# Side-chain swaps in a minibinder against dUTP diphosphatase

The target is dUTP diphosphatase from the Terrabacteria group.

Target sequence: MKRGFIVTNDSVSKPKRSTSRSAGYDFVSPVEVLIKPGDKVMIDSCVRVYCNKNEYLACHIRSSLGSRGITLTNCTGIIDSDYFDTGNTIKMMLINNGEEPVLIDKGDRVMQGIFCEYLLADDDDVTVERTGGLGSTGN

Starting minibinder: GIYEEKKVQVYVPKNGKPIQVAEFDANDPVENAVFDALYDIFQNGLSSIEELRDLGYSEEQLELFKEYEEKFKENGVISEDFEF

The two are predicted to dock like this:
Amino acid sequence: MKRGFIVTNDSVSKPKRSTSRSAGYDFVSPVEVLIKPGDKVMIDSCVRVYCNKNEYLACHIRSSLGSRGITLTNCTGIIDSDYFDTGNTIKMMLINNGEEPVLIDKGDRVMQGIFCEYLLADDDDVTVERTGGLGSTGN
Amino acid sequence: GIYEEKKVQVYVPKNGKPIQVAEFDANDPVENAVFDALYDIFQNGLSSIEELRDLGYSEEQLELFKEYEEKFKENGVISEDFEF
Repeated sequence: MKRGFIVTNDSVSKPKRSTSRSAGYDFVSPVEVLIKPGDKVMIDSCVRVYCNKNEYLACHIRSSLGSRGITLTNCTGIIDSDYFDTGNTIKMMLINNGEEPVLIDKGDRVMQGIFCEYLLADDDDVTVERTGGLGSTGN
Repeated sequence: GIYEEKKVQVYVPKNGKPIQVAEFDANDPVENAVFDALYDIFQNGLSSIEELRDLGYSEEQLELFKEYEEKFKENGVISEDFEF
């Protein structure tokens, strides 16, 4: 497998690009939810992602939501290739930092994911693998 | 203000319908930590409560999180393999 999506719920479709020149794959909400100013919401996307070990999925809020103050918890969601090993679906973790309530309807596009490659620093020597979700003991 | 009540809400779909698995008070530091813990679990691929403790969660925060073990596992929020 090189890179792709696995849907875990029949009511959800695989992420798709909007056009042939779009960089991102659109993740939709499988549920209707109202996010009031200051609310924090987790929505299970029902999508698993896989990619090569030198790749990751970069997740970005859709501009239609971002312009109304909705953000992903960490601005850009970085999904490492070994996230697949956890068995978890991608969770869309949202915060309304705006001043107005925002309604997300079932089927609305929430965020987009872009498959990216990454590079290592010359002196990188990390070999620790994720073990049941650890990655490292780094604290 | 009209939006002083801030919520943490956890949704999964089940049989095509939205299921709100949990709701917490975002203004309560202990309850809000449930959202932060879920974020850390998914962002860092954590597999145990001990890893959350190593990140600095208080025992009170962890005890609240543990109360949701069954709900979170039954609804697929967290893997069955997560060690509470």

All structures and outcomes here are computed predictions, and none has been checked at the bench.

## Trial 1: Q9K and F42E

With Q9K and F42E, computed binding goes down. On the binder's first strand, K9 turns a hydrogen bond to target D39 into a salt bridge and keeps the backbone pairing with target K40 and M42, but leaves V41. On the first helix, F42 lies against target N88 and K91; glutamate instead reaches I79, Y83, K91 and M93, hydrogen-bonding to the K91 backbone. Placing a charge among such largely nonpolar neighbors may cost more than the new contacts repay. The starting design remains the incumbent, the best so far.

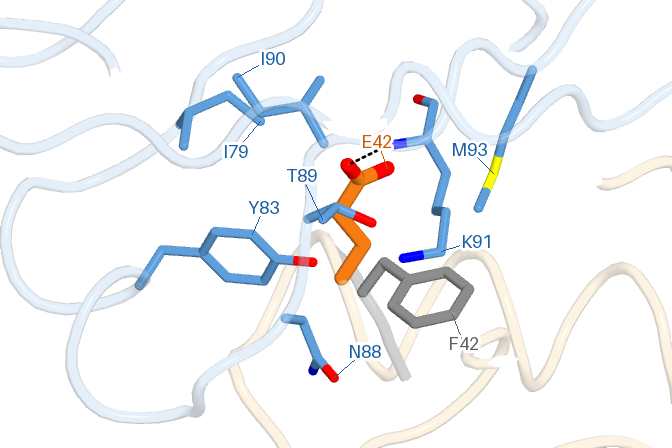
F42E is shown with the old side chain in gray, the new one in orange, and target residues including Y83, N88 and K91 in blue. The close-ups each come from a single predicted structure, whose polar contacts are dashed; some don't hold up in repeat predictions, and the text doesn't count them.

## Trial 2: V10E and N44R

This pair is predicted to weaken binding. Binder V10, on the first strand, rests against target M42, a greasy partner poorly suited to glutamate, and E10 finds no lasting contact. In the first helix, R44 loses the backbone hydrogen bond that N44 makes to target R130. The whole binder also shifts, so the cost cannot be assigned to either swap.

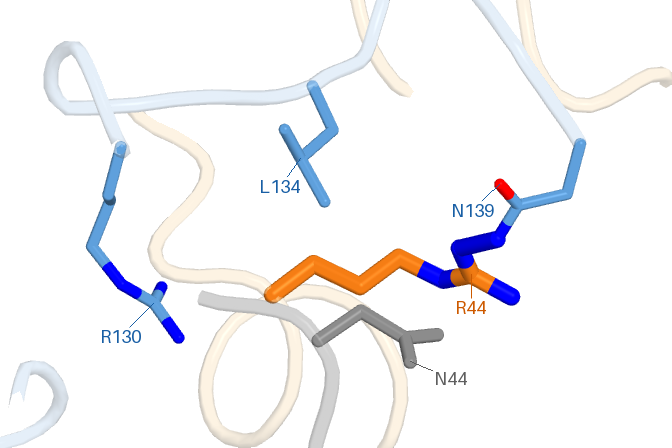
N44R is shown near target R130 and L134.

## Trial 3: K6R and F42I

Predicted affinity decreases with K6R and F42I. Binder loop position 6 touches target G38 with either side chain. More changes at binder position 42, where isoleucine keeps target K91 but exchanges N88 for M42 and Y83. Elsewhere, binder Q9 loses its hydrogen bond to target D39, and binder Y39 leaves target T73. The branched side chain may seat the helix less well, though it is not tested alone.

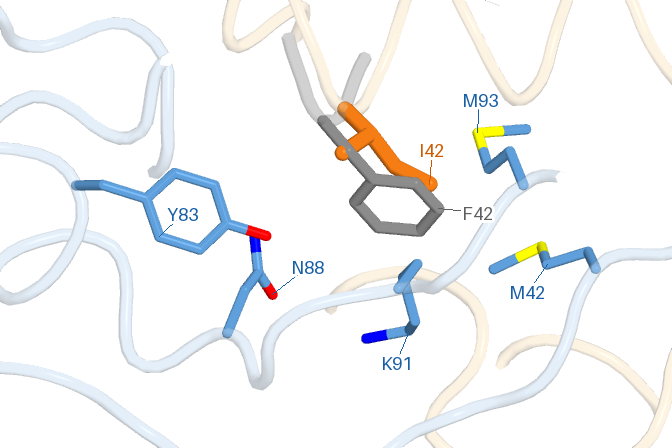
F42I is shown among target M42, Y83, N88 and K91.

## Trial 4: V12F, Y39F, L46F and E51M

Together these swaps are predicted to impair binding. The clearest change is in the binder's first helix: without the tyrosine hydroxyl, F39 still touches target N74 and M93 but loses the hydrogen bond to N74 and the contact with T73. On the strand, F12 only grazes target D44, where valine sits snugly. Binder F46 and M51 stay at the fringe, so their nonpolar surface finds little to cover.

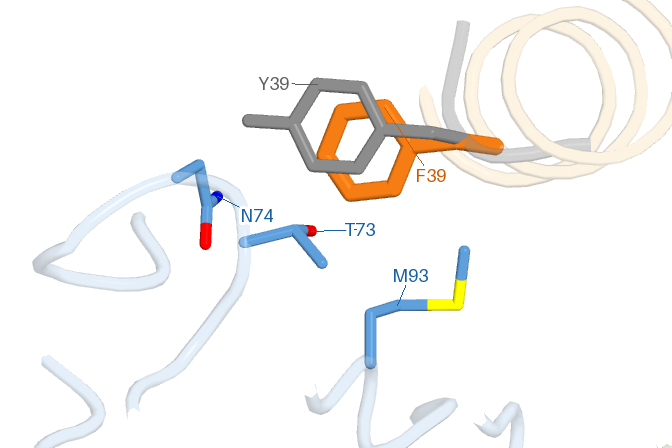
Y39F is shown beside target T73, N74 and M93.

## Trial 5: Y3W, P18L, N32Y and E51Y

Computed binding goes down sharply with these four swaps. In the incumbent, binder Y3 lies against target K36, P37 and P101, binder P18 meets target V31, and binder N32 hydrogen-bonds to target K40, while binder E51 is peripheral. The variant cannot be placed reliably on the target, so there are no new contacts to interpret. Every replacement is bulkier, but crowding is only a guess.

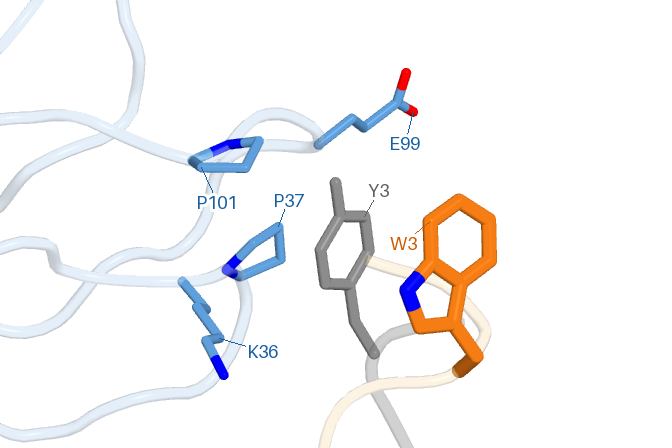
Y3W is shown near target K36, P37 and P101, with the variant laid onto the incumbent's pose.

## Trial 6: V77L

V77L alone is predicted to weaken binding. From a binder loop, valine nestles against target M42, whereas leucine only skims M42 and K91. Binder F35 and L38 gain contact with that methionine, but binder Q9 loses its hydrogen bond to target D39. Since valine and leucine are both hydrophobic, shape is the likelier explanation: a longer side chain need not make closer contact.

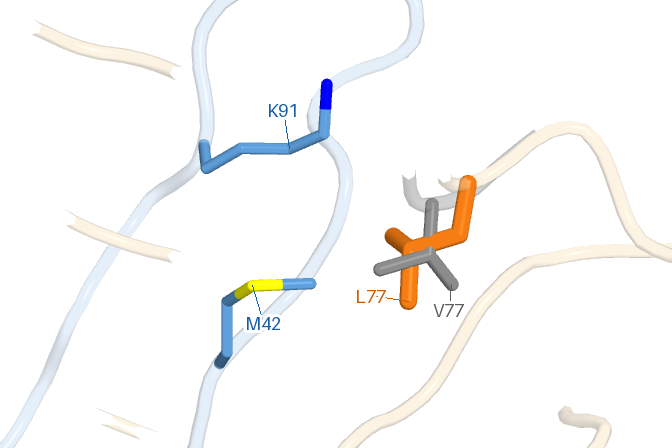
V77L is shown with target M42 and K91.

## Trial 7: Y11K and P13H

Predicted affinity is about unchanged by Y11K and P13H. On the binder's first strand, Y11 covers target V33 and V41 and pairs its backbone with M42 and D44; K11 merely brushes target E32. Binder H13 meets target V31 in place of P30 and C46, and the binder shifts. The contacts do not explain why these losses cost so little. Neither swap is kept.

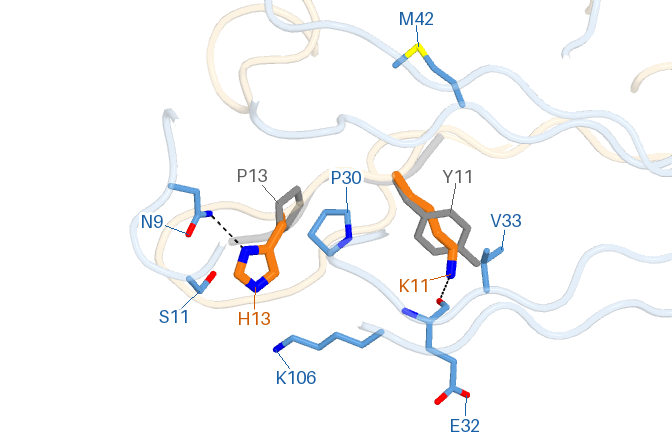
Y11K and P13H are shown near target P30, E32, V33 and M42.

## Trial 8: F42E

On its own, F42E is predicted to impair binding severely. As in trial 1, the glutamate leaves target N88, lies against I79, Y83 and K91, and hydrogen-bonds to the K91 backbone. A carboxylate is expensive to strip of water, and no salt bridge appears here to compensate. The milder loss in trial 1 suggests that Q9K offsets some of the cost in that setting.

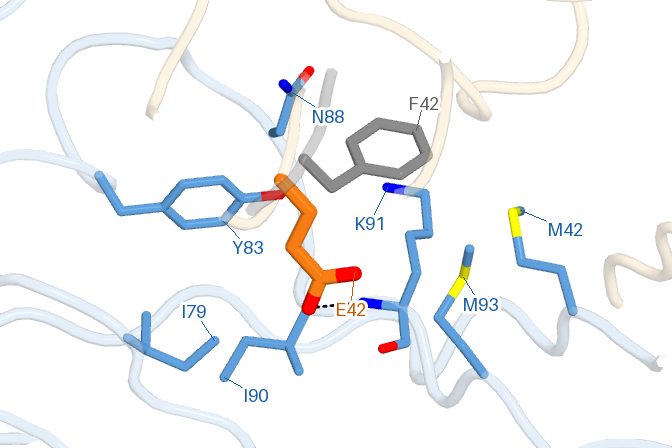
F42E is shown among target I79, Y83, N88 and K91.

## Trial 9: N32D and F42Q

Computed binding goes up with N32D and F42Q, both in the first helix. Binder D32 converts a hydrogen bond with target K40 into a salt bridge. Binder Q42 sits against target Y83 and K91, hydrogen-bonding to Y83 and to the K91 backbone. Glutamine has nearly the shape of glutamate, but it is neutral and can donate as well as accept hydrogen bonds, which may suit this site better. Neither swap is isolated, and both pass into the new incumbent.

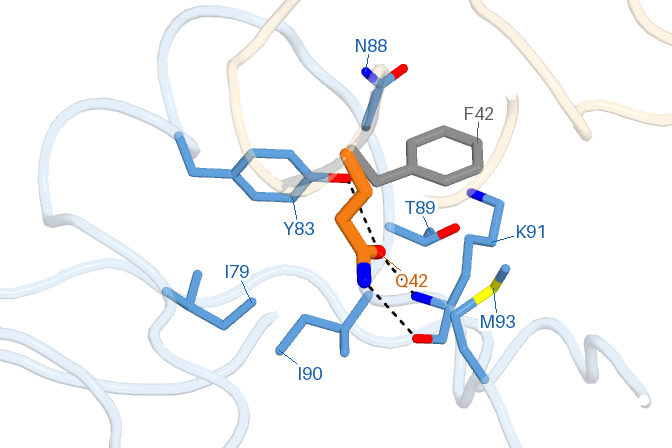
F42Q is shown among target I79, Y83, N88 and K91.

## Trial 10: Y39E

Predicted affinity increases greatly with Y39E. From the first helix, tyrosine spreads over target T73, N74 and M93 and hydrogen-bonds to N74. Glutamate gives up M93 but hydrogen-bonds to T73 and to both the side chain and backbone of N74. Binder G45 also gains a backbone hydrogen bond to target R130.

This cluster of donors plausibly satisfies a carboxylate in a way that the surroundings of binder position 42 cannot. The same residue can thus have opposite effects one helical turn apart. Y39E is carried forward.

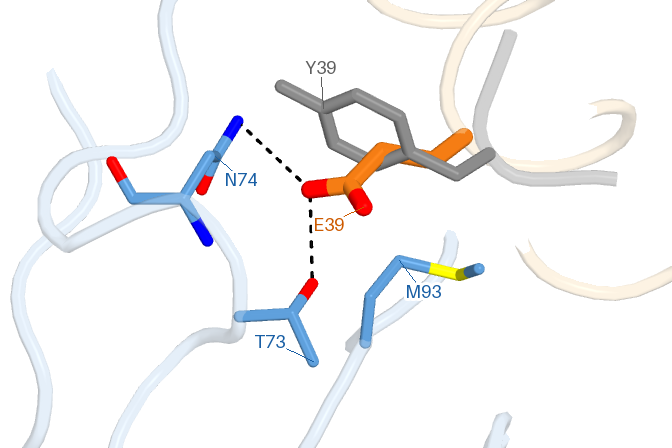
Y39E is shown beside target T73, N74 and M93.

## Trial 11: E83K

E83K leaves computed binding essentially level. Near the binder's C-terminus, glutamate only grazes target G133, and lysine has no persistent partner. A charge reversal probably matters little at a position so loosely engaged. The incumbent keeps E83.

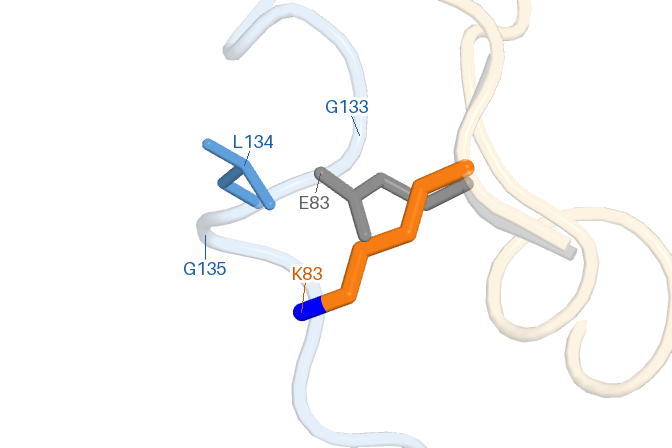
E83K is shown near target G133, L134 and G135.

## Trial 12: Y11N

Y11N is predicted to weaken binding. Asparagine preserves the strand's backbone hydrogen bonds to target M42 and D44 but loses the ring's contact with target V33 and V41. That hydrophobic cover seems useful in this pose. Trial 7 cautions against calling tyrosine essential, since its loss is tolerated there alongside another swap and a shifted binder. Y11 stays.

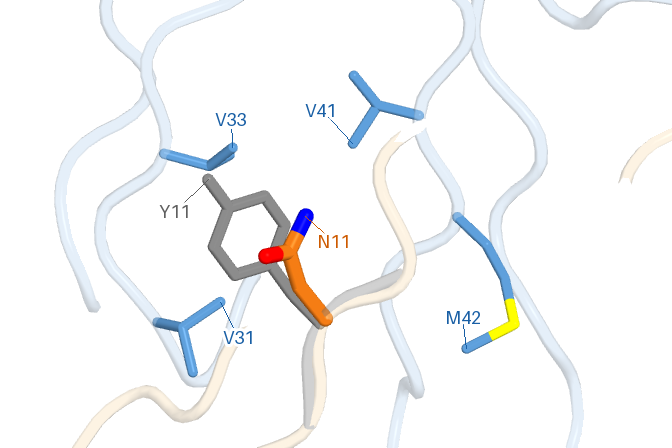
Y11N is shown with target V31, V33, V41 and M42.

## Trial 13: Q9R

With Q9R, predicted affinity hardly moves. The strand's backbone pairing persists, and arginine adds a salt bridge to target D39, but it also comes close to the positively charged target K36. Attraction and repulsion may roughly cancel, which is a reason to inspect all the neighbors of a new charge. The swap is not retained.

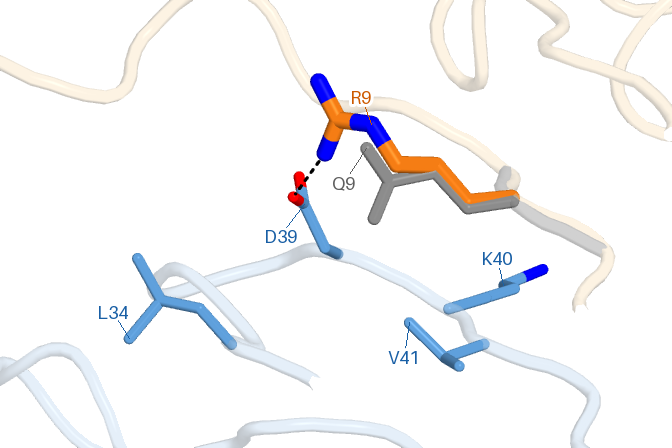
Q9R is shown beside target L34, D39, K40 and V41.

## Trial 14: Q9M, G16D, F35I and S47Y

This set is predicted to weaken binding substantially. In the first helix, binder F35 spans target K40, V41, M42, T73 and M93, while isoleucine reaches only K40. Binder E39 also loses a hydrogen bond to target N74.

The other swaps look milder. Binder M9 adds contact with target D39, binder D16 preserves a backbone hydrogen bond to target K106, and binder Y47 moves a hydrogen bond from the backbone of target G132 to that of D85. Losing the broad aromatic contact is the likeliest cause, although F35I is not isolated.

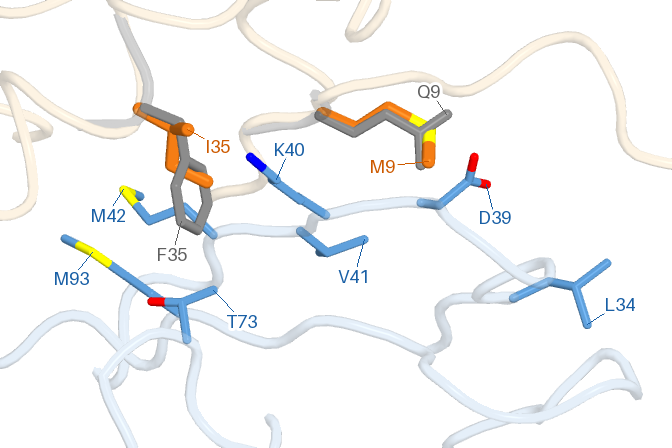
F35I and Q9M are shown with target D39, K40, V41, M42, T73 and M93.

## Trial 15: V8D

Computed binding goes down with V8D. On the first strand, aspartate keeps valine's contact with target K40 and adds a salt bridge to it, as does binder D36. Meanwhile, binder F35 withdraws from target T73 and M93, and binder E39 loses its bond to the target N74 backbone. Because binder D32 already pairs with that lysine in the incumbent, more acid may add little while disturbing the helix's fit.

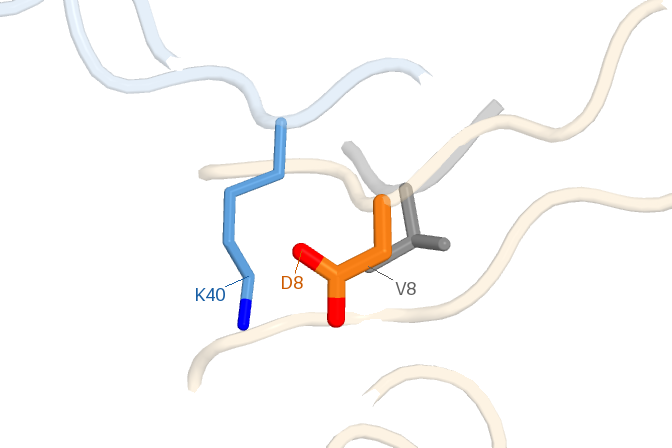
V8D is shown next to target K40.

## Trial 16: K6M, P13G, E39Y and Q42F

Predicted affinity decreases steeply with these swaps, two of which restore starting residues. Binder Y39 lacks glutamate's hydrogen bonds to target T73 and the N74 backbone, and binder F42 lacks glutamine's to target Y83 and the K91 backbone. Binder G13 trades contact with target P30 and C46 for a backbone hydrogen bond to target N9, while binder M6 still touches target G38. The result agrees with trials 9 and 10, though the flexible glycine may contribute too.

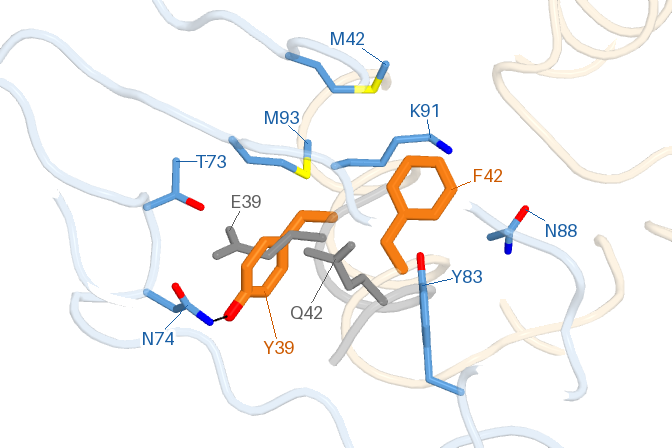
Q42F and E39Y are shown with target T73, N74, Y83, N88 and K91.

## Trial 17: E5D, Q9M, P13V and G45Q

These four swaps are predicted to improve binding. Binder M9 keeps its backbone pairing and lays a flexible, nonpolar side chain across target V33, D39 and V41. Farther along the strand, V13 retains target P30 and C46 and adds N9. In the loop after the first helix, Q45 replaces glycine's backbone bond to target R130 with a hydrogen bond to D82 and close contact with D82, Y83 and R130. Binder D5 remains marginal.

Broader coverage may explain the gain, even though binder E39 loosens its hold on target N74. Q9M also appears in trial 14, so sharing in a loss need not disqualify a swap. All four enter the incumbent, with no single one credited.

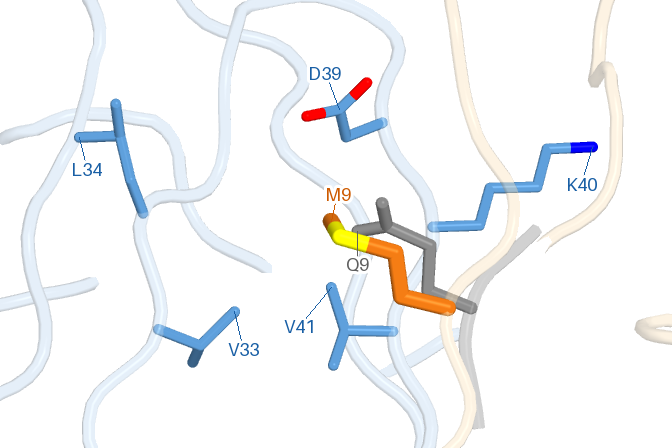
Q9M is shown beside target V33, D39 and V41.

## Trial 18: Q45N and E51N

Computed binding stays about the same with Q45N and E51N. The shorter binder N45 still lies against target Y83 and R130 but no longer reaches D82. In the second helix, N51 loses glutamate's faint contact with target G133 and L134. The D82 hydrogen bond may be dispensable, or offset by gains such as a backbone hydrogen bond from binder S79 to target N88. The incumbent stands.

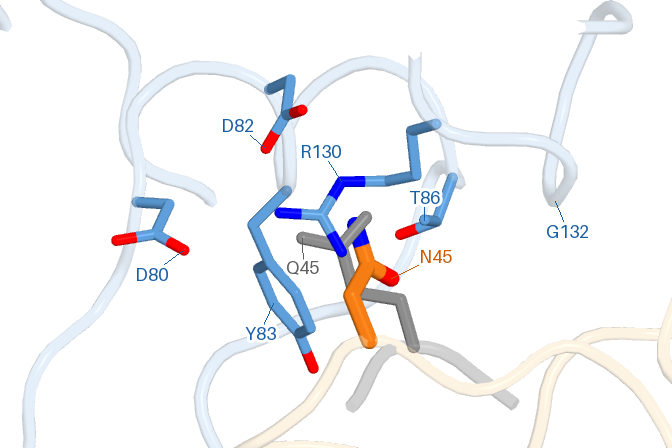
Q45N is shown among target D82, Y83 and R130.

## The resulting design

The best design overall comes from trial 17. It carries E5D, Q9M, P13V, N32D, Y39E, F42Q and G45Q, its interface is modelled with confidence, and its predicted binding is far stronger than the starting design's.

Final sequence: GIYEDKKVMVYVVKNGKPIQVAEFDANDPVEDAVFDALEDIQQNQLSSIEELRDLGYSEEQLELFKEYEEKFKENGVISEDFEF

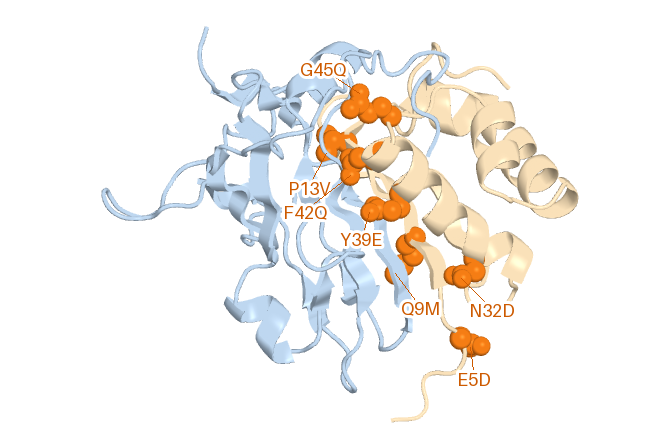
The whole final complex is shown with the target in pale blue, the binder in pale orange, and side chains that differ from the start as orange spheres.

## What this target wants from a binder

The predictions favor a binder strand whose backbone at positions 7, 9 and 11 pairs with target K40, M42 and D44. Largely nonpolar side chains suit it: binder M9 and Y11 cover target V33 and V41, with valines at binder positions 8 and 13.

On the binder's first helix, they favor an aromatic ring at 35 against target V41 and M93, glutamate at 39 facing target T73 and N74, and neutral glutamine at 42 between target Y83 and K91, accompanied by aspartate at 32 for target K40. Glutamate at 39 has the clearest support as a single swap. In the binder's loops, valine at 77 fits target M42, and either amide at 45 appears acceptable beside target Y83 and R130.

The predictions disfavor glutamate at binder position 42, aspartate at 8, asparagine at 11 and leucine at 77. With less certainty, they also disfavor glutamate at 10 and losing the ring at 35. A new salt bridge alone is no assurance of better computed binding here: charges seem to help where they have suitable polar partners and leave neighboring contacts intact.